# A minibinder along the edge strand of a PA14 domain-containing protein

The surface this binder covers is an exposed β-strand, rich in tyrosine, and its immediate surroundings on a PA14 domain-containing protein from Paenibacillus sonchi. Such an edge offers backbone groups for hydrogen bonding and flat rings for side chains to rest against.

Target sequence: TQVKEFVPQSQLYSSAIGFQGVGLKGEYYDKTDLTDFKLSRTDASINFGWGEGSPDASIGADTFSVRWTGTVRPKYNGTYTFYAESDDGVRLWVNGQLLIDKWVPQASQLTSLPINLIAGQNYDIRIEYFENDGGASFQLSWSSAAQVKEVIPQAQLYLPARSYTPVEYHYDANGRLDYVRNSDSTIVHYYYDNNGNLLKKTQ

Starting binder, 77 residues: MVEIEWILIEMNEYGEVRVTVKLYSGKIYYFFFQQEEDGSLVLKGKRDEDGNEELDDLTKEELEQIYSLIREEVKRQ

Computed backbone of the complex, before any changes:
């Protein structure tokens, strides 16, 4: 018999069956180069017209950038095309593949390379956007033979596949903490006297 | 009273906390919490290896012992 494999925790939350997506994680920066982080929020859909304003009071009116991350879950099998209507620059990855790369000031609709997606599967998506000056806007749509072109609905956008930081706590037969294995695999040992008082801990 | 061999606490940036508890008996239990702004944990789910959520093989006192230990170790982090 094979060793039982733990189901990834993202599947546990996805198997809370019937839950629809809630959007992508948006990280907002005050500079065009994805530096000077100001806030993170959940963006229900990727369809923004900021005009000459900004996405938040903490961000200046012109120069800013955004990184959206999460997953997208199509309803239909097929070859998908993504459409980024962007002012200014944009980069788009789906399932780790760079599908749109136009990291320059510009205002146009960009069409992605095609990608095959399977209905009901969640695929990583990363979008990077910047605004240099003037009007700021960004919209992300998709289409396939079975999927009419539309802005990707909130219900099909999910927060990032969760990256968990593990820590193991191991106990002796007396119920005392014996050692801790940290996420980087370093181990801290705990030592006690005969009365149960902690004497020392070592790495 | 339960004799706990180890617990695995996995946390992410969204405050989701998943916990695996291994008893010296060999039994394994899973607990899922949401950590609130004040650091407190709200239980969102529990199950054993077979998917049973009732955990009828544990007494209320044993479950509270487990919850108390989980909360203590999360505070330690």
């Amino acid at each position: 018999t094979q060793v039982k494999e733990f189901v990834p925790q993202s599947q546990l939350y996805s198997s809370a069956i019937g839950f629809q997506g809630v959007g992508l994680k948006g990280e907002y920066y005050d500079k065009t180069d994805l530096t000077d982080f100001k806030l993170s929020r959940t963006d229900a859909s990727i369809n923004f017209g900021w005009g000459e304003g900004s996405p938040d009071a903490s961000i200046g009116a012109d120069t800013f950038s955004v990184r959206w991350t999460g997953t997208v879950r199509p309803k239909y099998n097929g070859t998908y095309t993504f459409y980024a209507e962007s002012d200014d620059g944009v980069r788009l990855w789906v399932n780790g593949q760079l599908l749109i790369d136009k990291w320059v000031p510009q205002a146009s609709q960009l069409t992605s390379l095609p990608i095959n997606l399977i209905a009901g599967q969640n695929y990583d998506i990363r979008i990077e956007y910047f605004e240099n000056d003037g009007g700021a806007s960004f919209q992300l749509s998709w289409s396939s033979a079975a999927q009419v072109k539309e802005v990707i609905p909130q219900a099909q956008l999910y927060l990032p596949a969760r990256s968990y930081t593990p820590v193991e706590y191991h106990y002796d037969a007396n119920g005392r903490l014996d050692y801790v294995r940290n996420s980087d695999s370093t181990i801290v040992h705990y030592y006690y006297d005969n009365n149960g008082n902690l004497l020392k801990k070592t790495q | 009273m339960v004799e706990i061999e180890w617990i695995l606490i996995e946390m992410n940036e969204y405050g989701e906390v998943r916990v695996t508890v291994k008893l010296y008996s060999g039994k394994i239990y899973y607990f899922f919490f949401q950590q609130e702004e004040d650091g407190s944990l709200v239980l969102k789910g529990k199950r054993d290896e077979d998917g049973n959520e009732e955990l009828d093989d544990l007494t209320k006192e044993e479950l509270e012992q487990i919850y108390s230990l989980i909360r203590e170790e999360v505070k330690r982090q």

The binder's first strand pairs with the target's, joining binder Glu5, Ile7, Ile9 and Met11 to target Tyr171, Tyr169, Val167 and Thr165, respectively. Each round makes substitutions in the current lead, the best binder so far. Nothing here is measured: structures and outcomes alike are computed predictions.

## The first hairpin and the neighboring sheet

Round 1 puts phenylalanine in place of Tyr14, in the turn after the binder's first strand, and predicted binding is essentially unchanged. The tyrosine lies against target Lys25 and Pro160, whereas the ring without its hydroxyl meets target Arg162, apparently an even trade. The starting design remains the current lead.

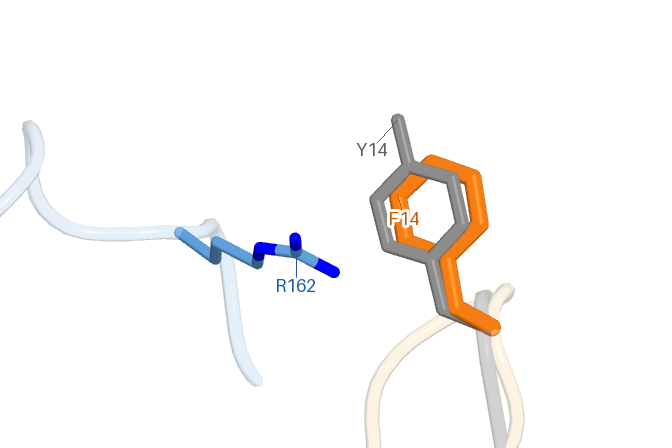
Phenylalanine in place of binder Tyr14 near target Arg162, with the old side chain gray, the new one orange and the target blue. Dashes in these pictures mark polar contacts in a single prediction; the text follows the consensus of the predictions, so the two can differ.

Round 2 combines isoleucine in place of Tyr14, methionine in place of both Glu16 and Leu69, and glutamine in place of Glu73. Predicted binding stays about level, so none is kept. The binder shifts, bringing Ile14 against target Val22 and Leu159. On its second strand, Met16 touches target Val22 but gives up a salt bridge to Arg162 and a hydrogen bond to Tyr164. On its helix, Met69 and Gln73 still engage target Tyr171. New nonpolar contacts may offset the lost polar ones.

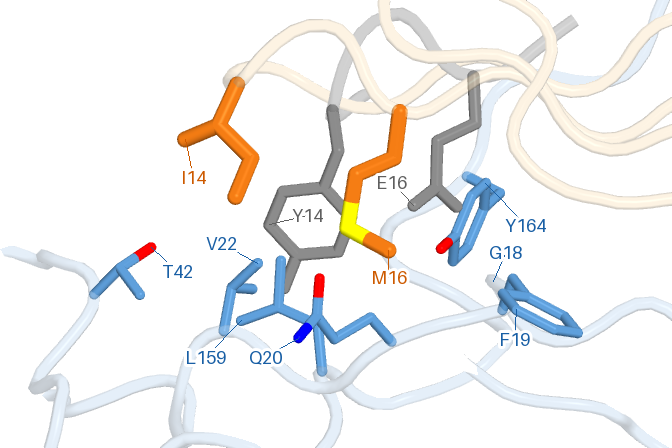
Isoleucine in place of binder Tyr14 and methionine in place of Glu16, with target Val22, Leu159 and Tyr164.

Glutamine in place of Met11, in round 3, makes little difference to predicted binding and is not retained. This residue bonds to target Thr165 through its backbone, which glutamine does too. Binder Tyr30 and Lys44 newly reach target Leu12 and Phe19, respectively, without evident benefit.

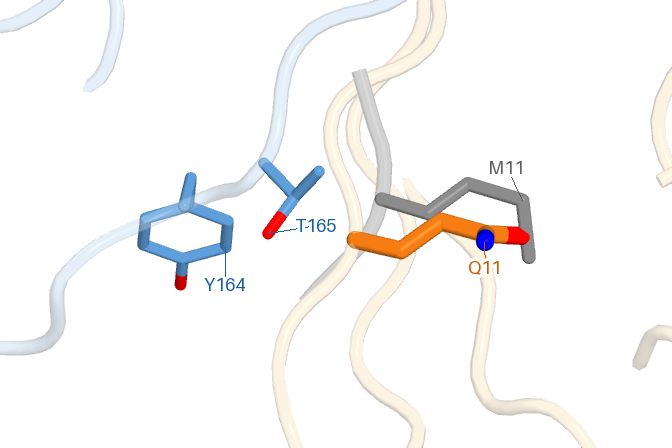
Glutamine in place of binder Met11, beside target Tyr164 and Thr165.

Round 4 tries arginine in place of Tyr30, on the binder's third strand. Predicted binding is about the same, and the current lead stands. Although the binder moves, neither side chain holds a consistent contact with the target, which may explain the tolerance.

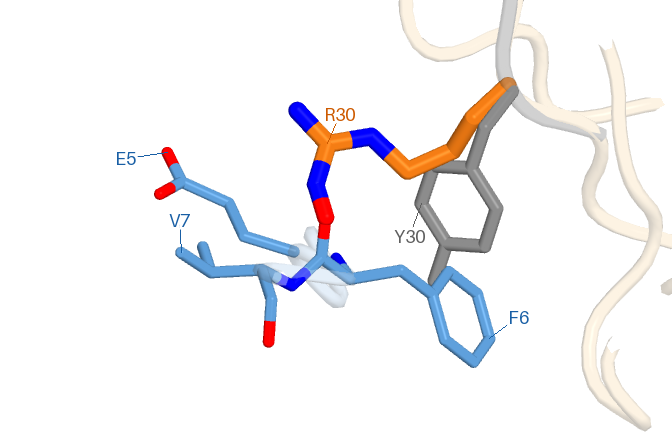
Arginine in place of binder Tyr30, with target Glu5, Phe6 and Val7.

## The turn beside target Tyr164

In round 5, glutamate in place of Asn12, at the end of the binder's first strand, is predicted to diminish binding and is dropped. Asparagine sits against target Tyr164, while glutamate only grazes that ring in a repositioned binder. A longer, charged side chain seems to fit poorly here.

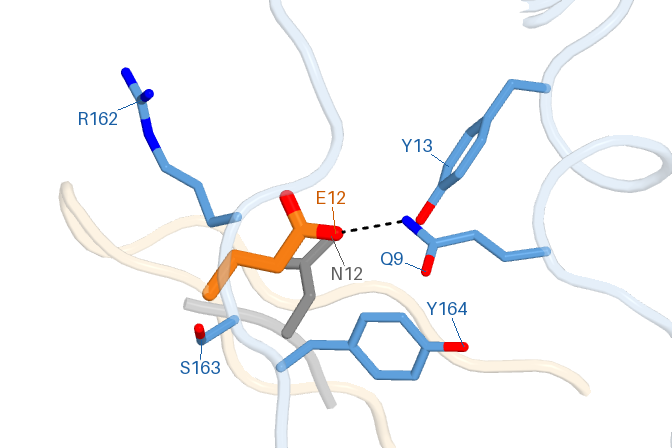
Glutamate in place of binder Asn12, with target Arg162, Ser163 and Tyr164.

Round 6 brings tyrosine in place of Trp6, phenylalanine in place of both Tyr14 and Tyr24, and valine in place of Glu16. Predicted binding is improved, making this the current lead. The binder resettles with Phe14 against target Lys25, Ser40, Arg41 and Leu159, while its Val16 trades glutamate's polar bonds for nonpolar contact with target Tyr164. Binder Tyr6 touches target Gln11 as well as His170, and binder Phe24, in a loop, stays on target Asp172 and Ala173 but loses a hydrogen bond to the Tyr171 backbone.

Elsewhere, binder Asn12, Arg18 and Tyr30 gain contacts with target Ser163, Phe19 and Gly18, respectively. Phe14 alone is neutral in round 1, so its new seat may depend on its neighbors, but no single substitution can take the credit.

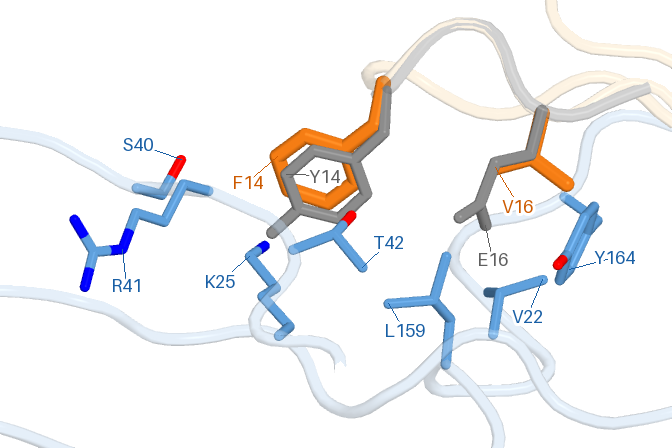
Phenylalanine in place of binder Tyr14 and valine in place of Glu16, with target Lys25, Ser40, Arg41, Leu159 and Tyr164.

Round 7 introduces tryptophan in place of Tyr6, aspartate in place of Phe14, glutamate in place of Val16 and lysine in place of Leu69. Predicted binding is reduced, and the set is discarded. Binder Trp6 and Lys69 still touch target His170 and Tyr171, respectively. The binder shifts, however: its Asp14 pairs with target Arg162, its Glu16 hydrogen-bonds to target Tyr164, and its Glu13 loses a salt bridge to target Lys25. The new polar bonds probably fail to repay what the turn gives up, though the substitutions cannot be judged separately.

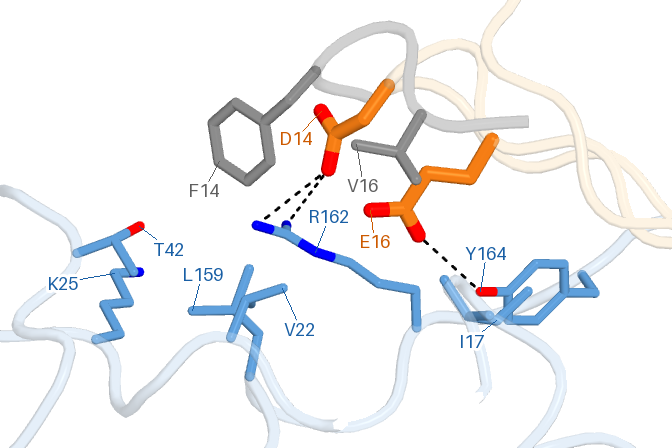
Aspartate in place of binder Phe14 and glutamate in place of Val16, with target Lys25, Arg162 and Tyr164.

With arginine in place of Asn12, round 8 is predicted to diminish binding sharply, so asparagine stays. The arginine reaches target Ala161, Arg162 and Tyr164, but the binder is displaced. Its Met11 loses the backbone bond to target Thr165, and its Val16 and Arg18 leave target Tyr164. Both charges now fare poorly at this position, which suggests that length is the problem.

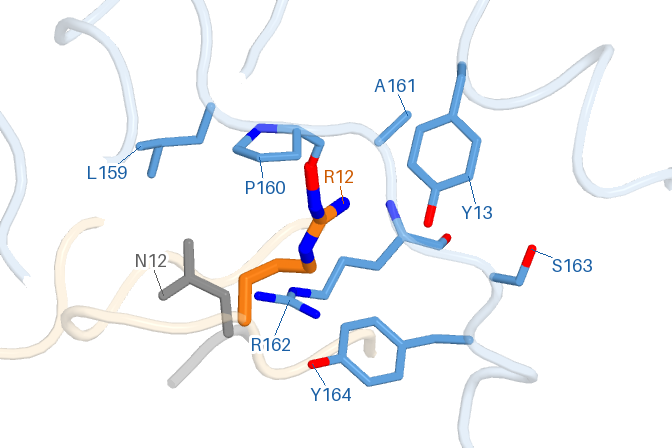
Arginine in place of binder Asn12, with target Ala161, Arg162, Ser163 and Tyr164.

## The two ends of the paired strand

Round 9 tests tryptophan in place of Tyr6 alone, and predicted binding is effectively unchanged. Either ring rests on target His170, with tryptophan exchanging target Gln11 for Val7 and Leu12. The current lead keeps Tyr6, although that residue appears unnecessary for the gain in round 6.

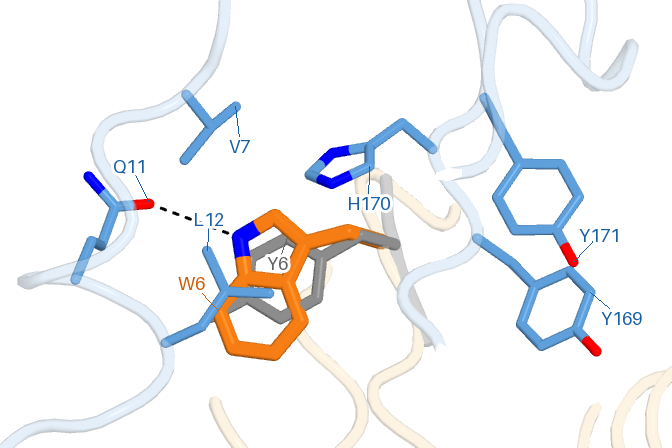
Tryptophan in place of binder Tyr6, with target Val7, Gln11, Leu12 and His170.

Isoleucine in place of Glu13, in round 10, greatly reduces predicted binding and is not adopted. The turn's salt bridge to target Lys25 disappears, and isoleucine finds no lasting partner. Binder Phe14 also loses touch with target Lys25 and Ser40, as does binder Phe32 with target Val22. The charge pair plausibly holds the turn where its ring can pack.

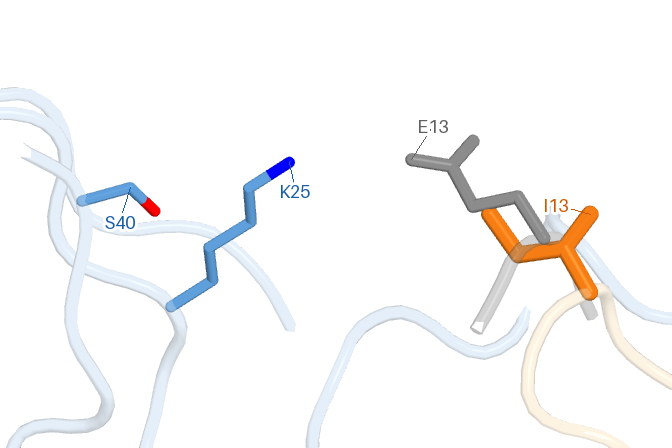
Isoleucine in place of binder Glu13, with target Lys25 and Ser40.

Round 11 pairs tryptophan in place of Tyr6 with arginine in place of Leu69. This is predicted to boost binding, and both enter the current lead. Binder Trp6 lies against target Leu12 and His170. On the helix, Arg69 preserves leucine's contact with target Tyr171 and adds a hydrogen bond to the backbone of target Gly175. Since tryptophan alone is neutral, arginine is the likely source of the gain, offering a nonpolar stem and a hydrogen-bonding tip. Neither methionine nor lysine makes that bond in earlier rounds.

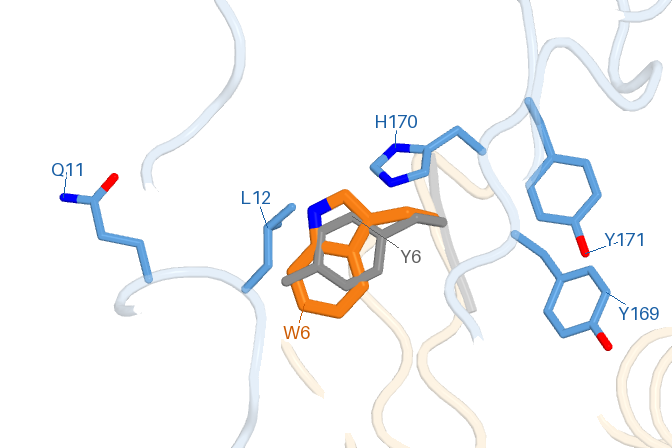
Tryptophan in place of binder Tyr6, beside target Leu12, His170 and Tyr171.

## The strand and helix around target Tyr169

Round 12 puts lysine in place of Leu8, isoleucine in place of Phe24, tyrosine in place of Phe32 and phenylalanine in place of Gln77. Predicted binding falls steeply, and the current lead is kept. Beforehand, binder Leu8 covers target Tyr13 and Pro166, Phe24 meets target Asp172 and Ala173, Phe32 brushes target Phe19, and Gln77 hydrogen-bonds to target Tyr169. The variant cannot be placed reliably, so there are no new contacts to explain the result. Charge on a nonpolar patch is one possible cost.

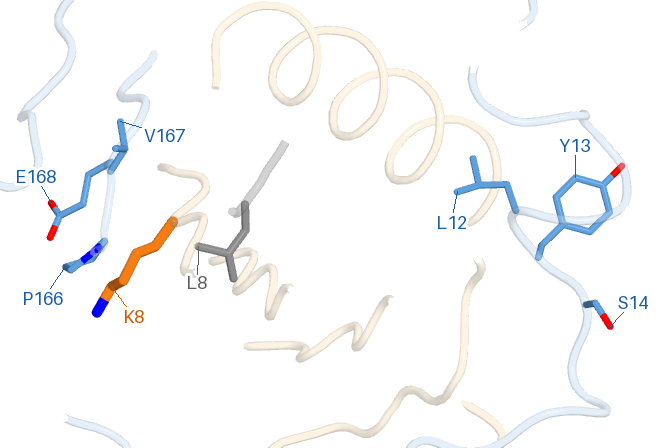
Lysine in place of binder Leu8, with target Leu12, Tyr13 and Pro166.

Leucine in place of Ile7 and tryptophan in place of Glu73 make up round 13. Predicted binding is strongly reduced, and neither is carried forward. Binder Leu7 preserves isoleucine's contacts. Binder Trp73 still touches target Tyr169, but the position's hydrogen bonds to target Tyr169 and Tyr171 vanish, as do those from binder Arg47 to the target backbone at Ile17 and Gly18. This casts suspicion on tryptophan, though leucine's weaker preference for strands could also matter.

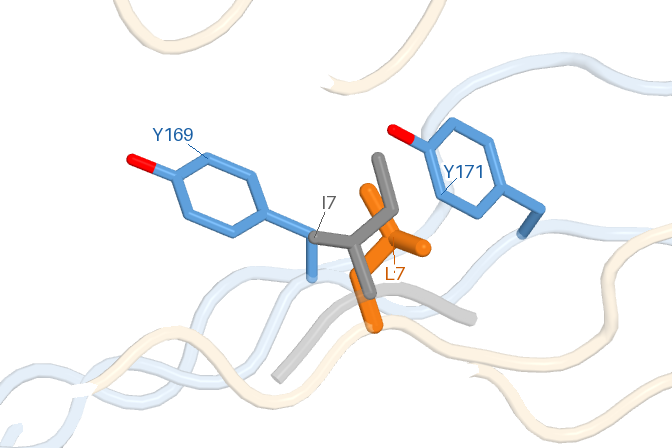
Leucine in place of binder Ile7, with target Tyr169 and Tyr171.

Round 14 has arginine in place of Met11, proline in place of Glu13, methionine in place of Glu73 and serine in place of Arg76. Together they are predicted to diminish binding severely and are set aside. No dependable model of the complex emerges, leaving the cause uncertain. The set removes the glutamates that bond to target Lys25 and Tyr171 and shortens a helix side chain that touches target Leu177. Proline may also distort the turn.

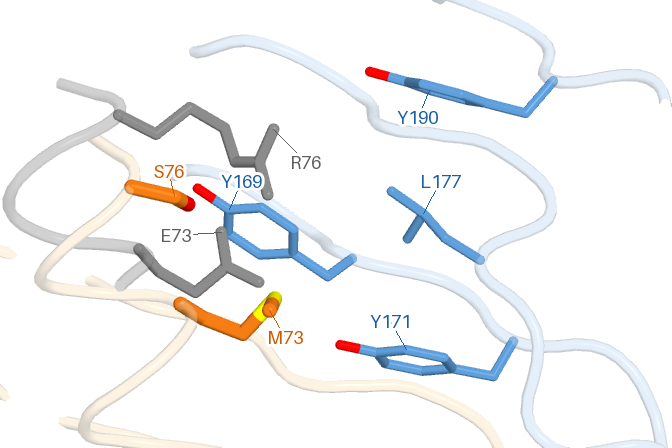
Methionine in place of binder Glu73 and serine in place of Arg76, with target Tyr169, Tyr171 and Leu177.

## Where the strand meets the turn

In round 15, serine in place of Asn12 improves predicted binding and joins the current lead. Serine keeps the contact with target Tyr164 but gives up Ser163. Binder Glu13 now hydrogen-bonds to target Ser163, including backbone to backbone, and lies against target Lys25, while losing its bond to target Ser40. A smaller residue seems to let the strand pairing extend, consistent with the setbacks from glutamate and arginine.

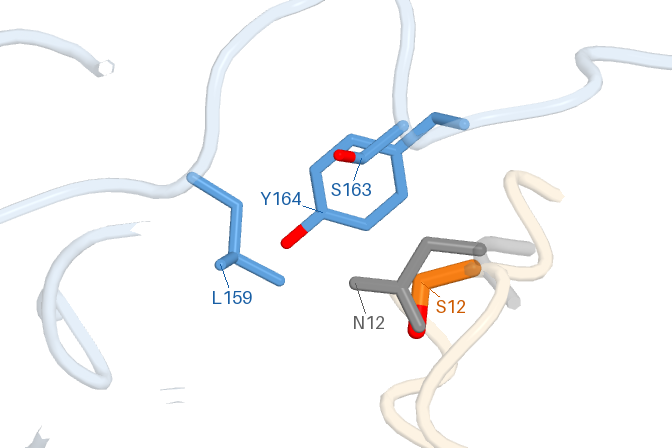
Serine in place of binder Asn12, with target Leu159, Ser163 and Tyr164.

## The whole interface

The round 15 design is the best overall, with predicted binding greatly improved over the start. Its net substitutions are Ser12, Phe14, Val16, Phe24 and Arg69.

Final binder: MVEIEWILIEMSEFGVVRVTVKLFSGKIYYFFFQQEEDGSLVLKGKRDEDGNEELDDLTKEELEQIYSRIREEVKRQ

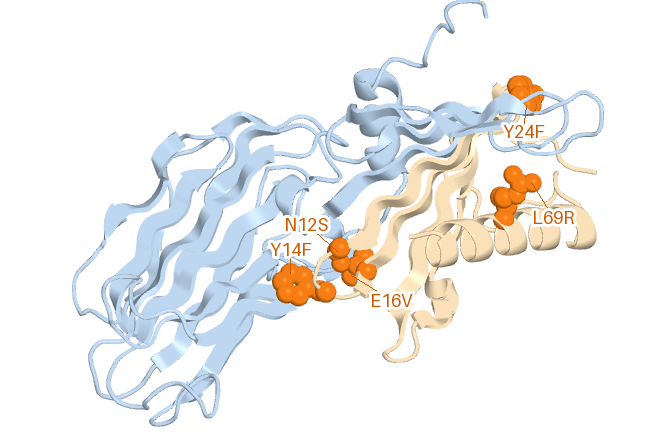
The final complex, with the target pale blue, the binder pale orange and side chains that differ from the start as orange spheres.

The predictions favor a binder that pairs along target Thr165 to Tyr171 and is secured at both ends. Along the binder's strand, either tryptophan or tyrosine serves at position 6, and the best design retains nonpolar side chains at 7 to 9. Around its turn, the predictions favor a small residue at 12, glutamate at 13 facing target Lys25, and nonpolar residues at 14 and 16, although that pair, like Phe24, is supported only as part of a set. On its helix, they favor arginine at 69, reaching target Gly175, and a side chain at 73 that can hydrogen-bond to target Tyr171.

They argue against long, charged residues at binder position 12 and against losing the acid at 13. More tentatively, because the evidence comes from combined substitutions, they disfavor acids at 14 and 16 together, charge at 8, and bulky nonpolar side chains at 73.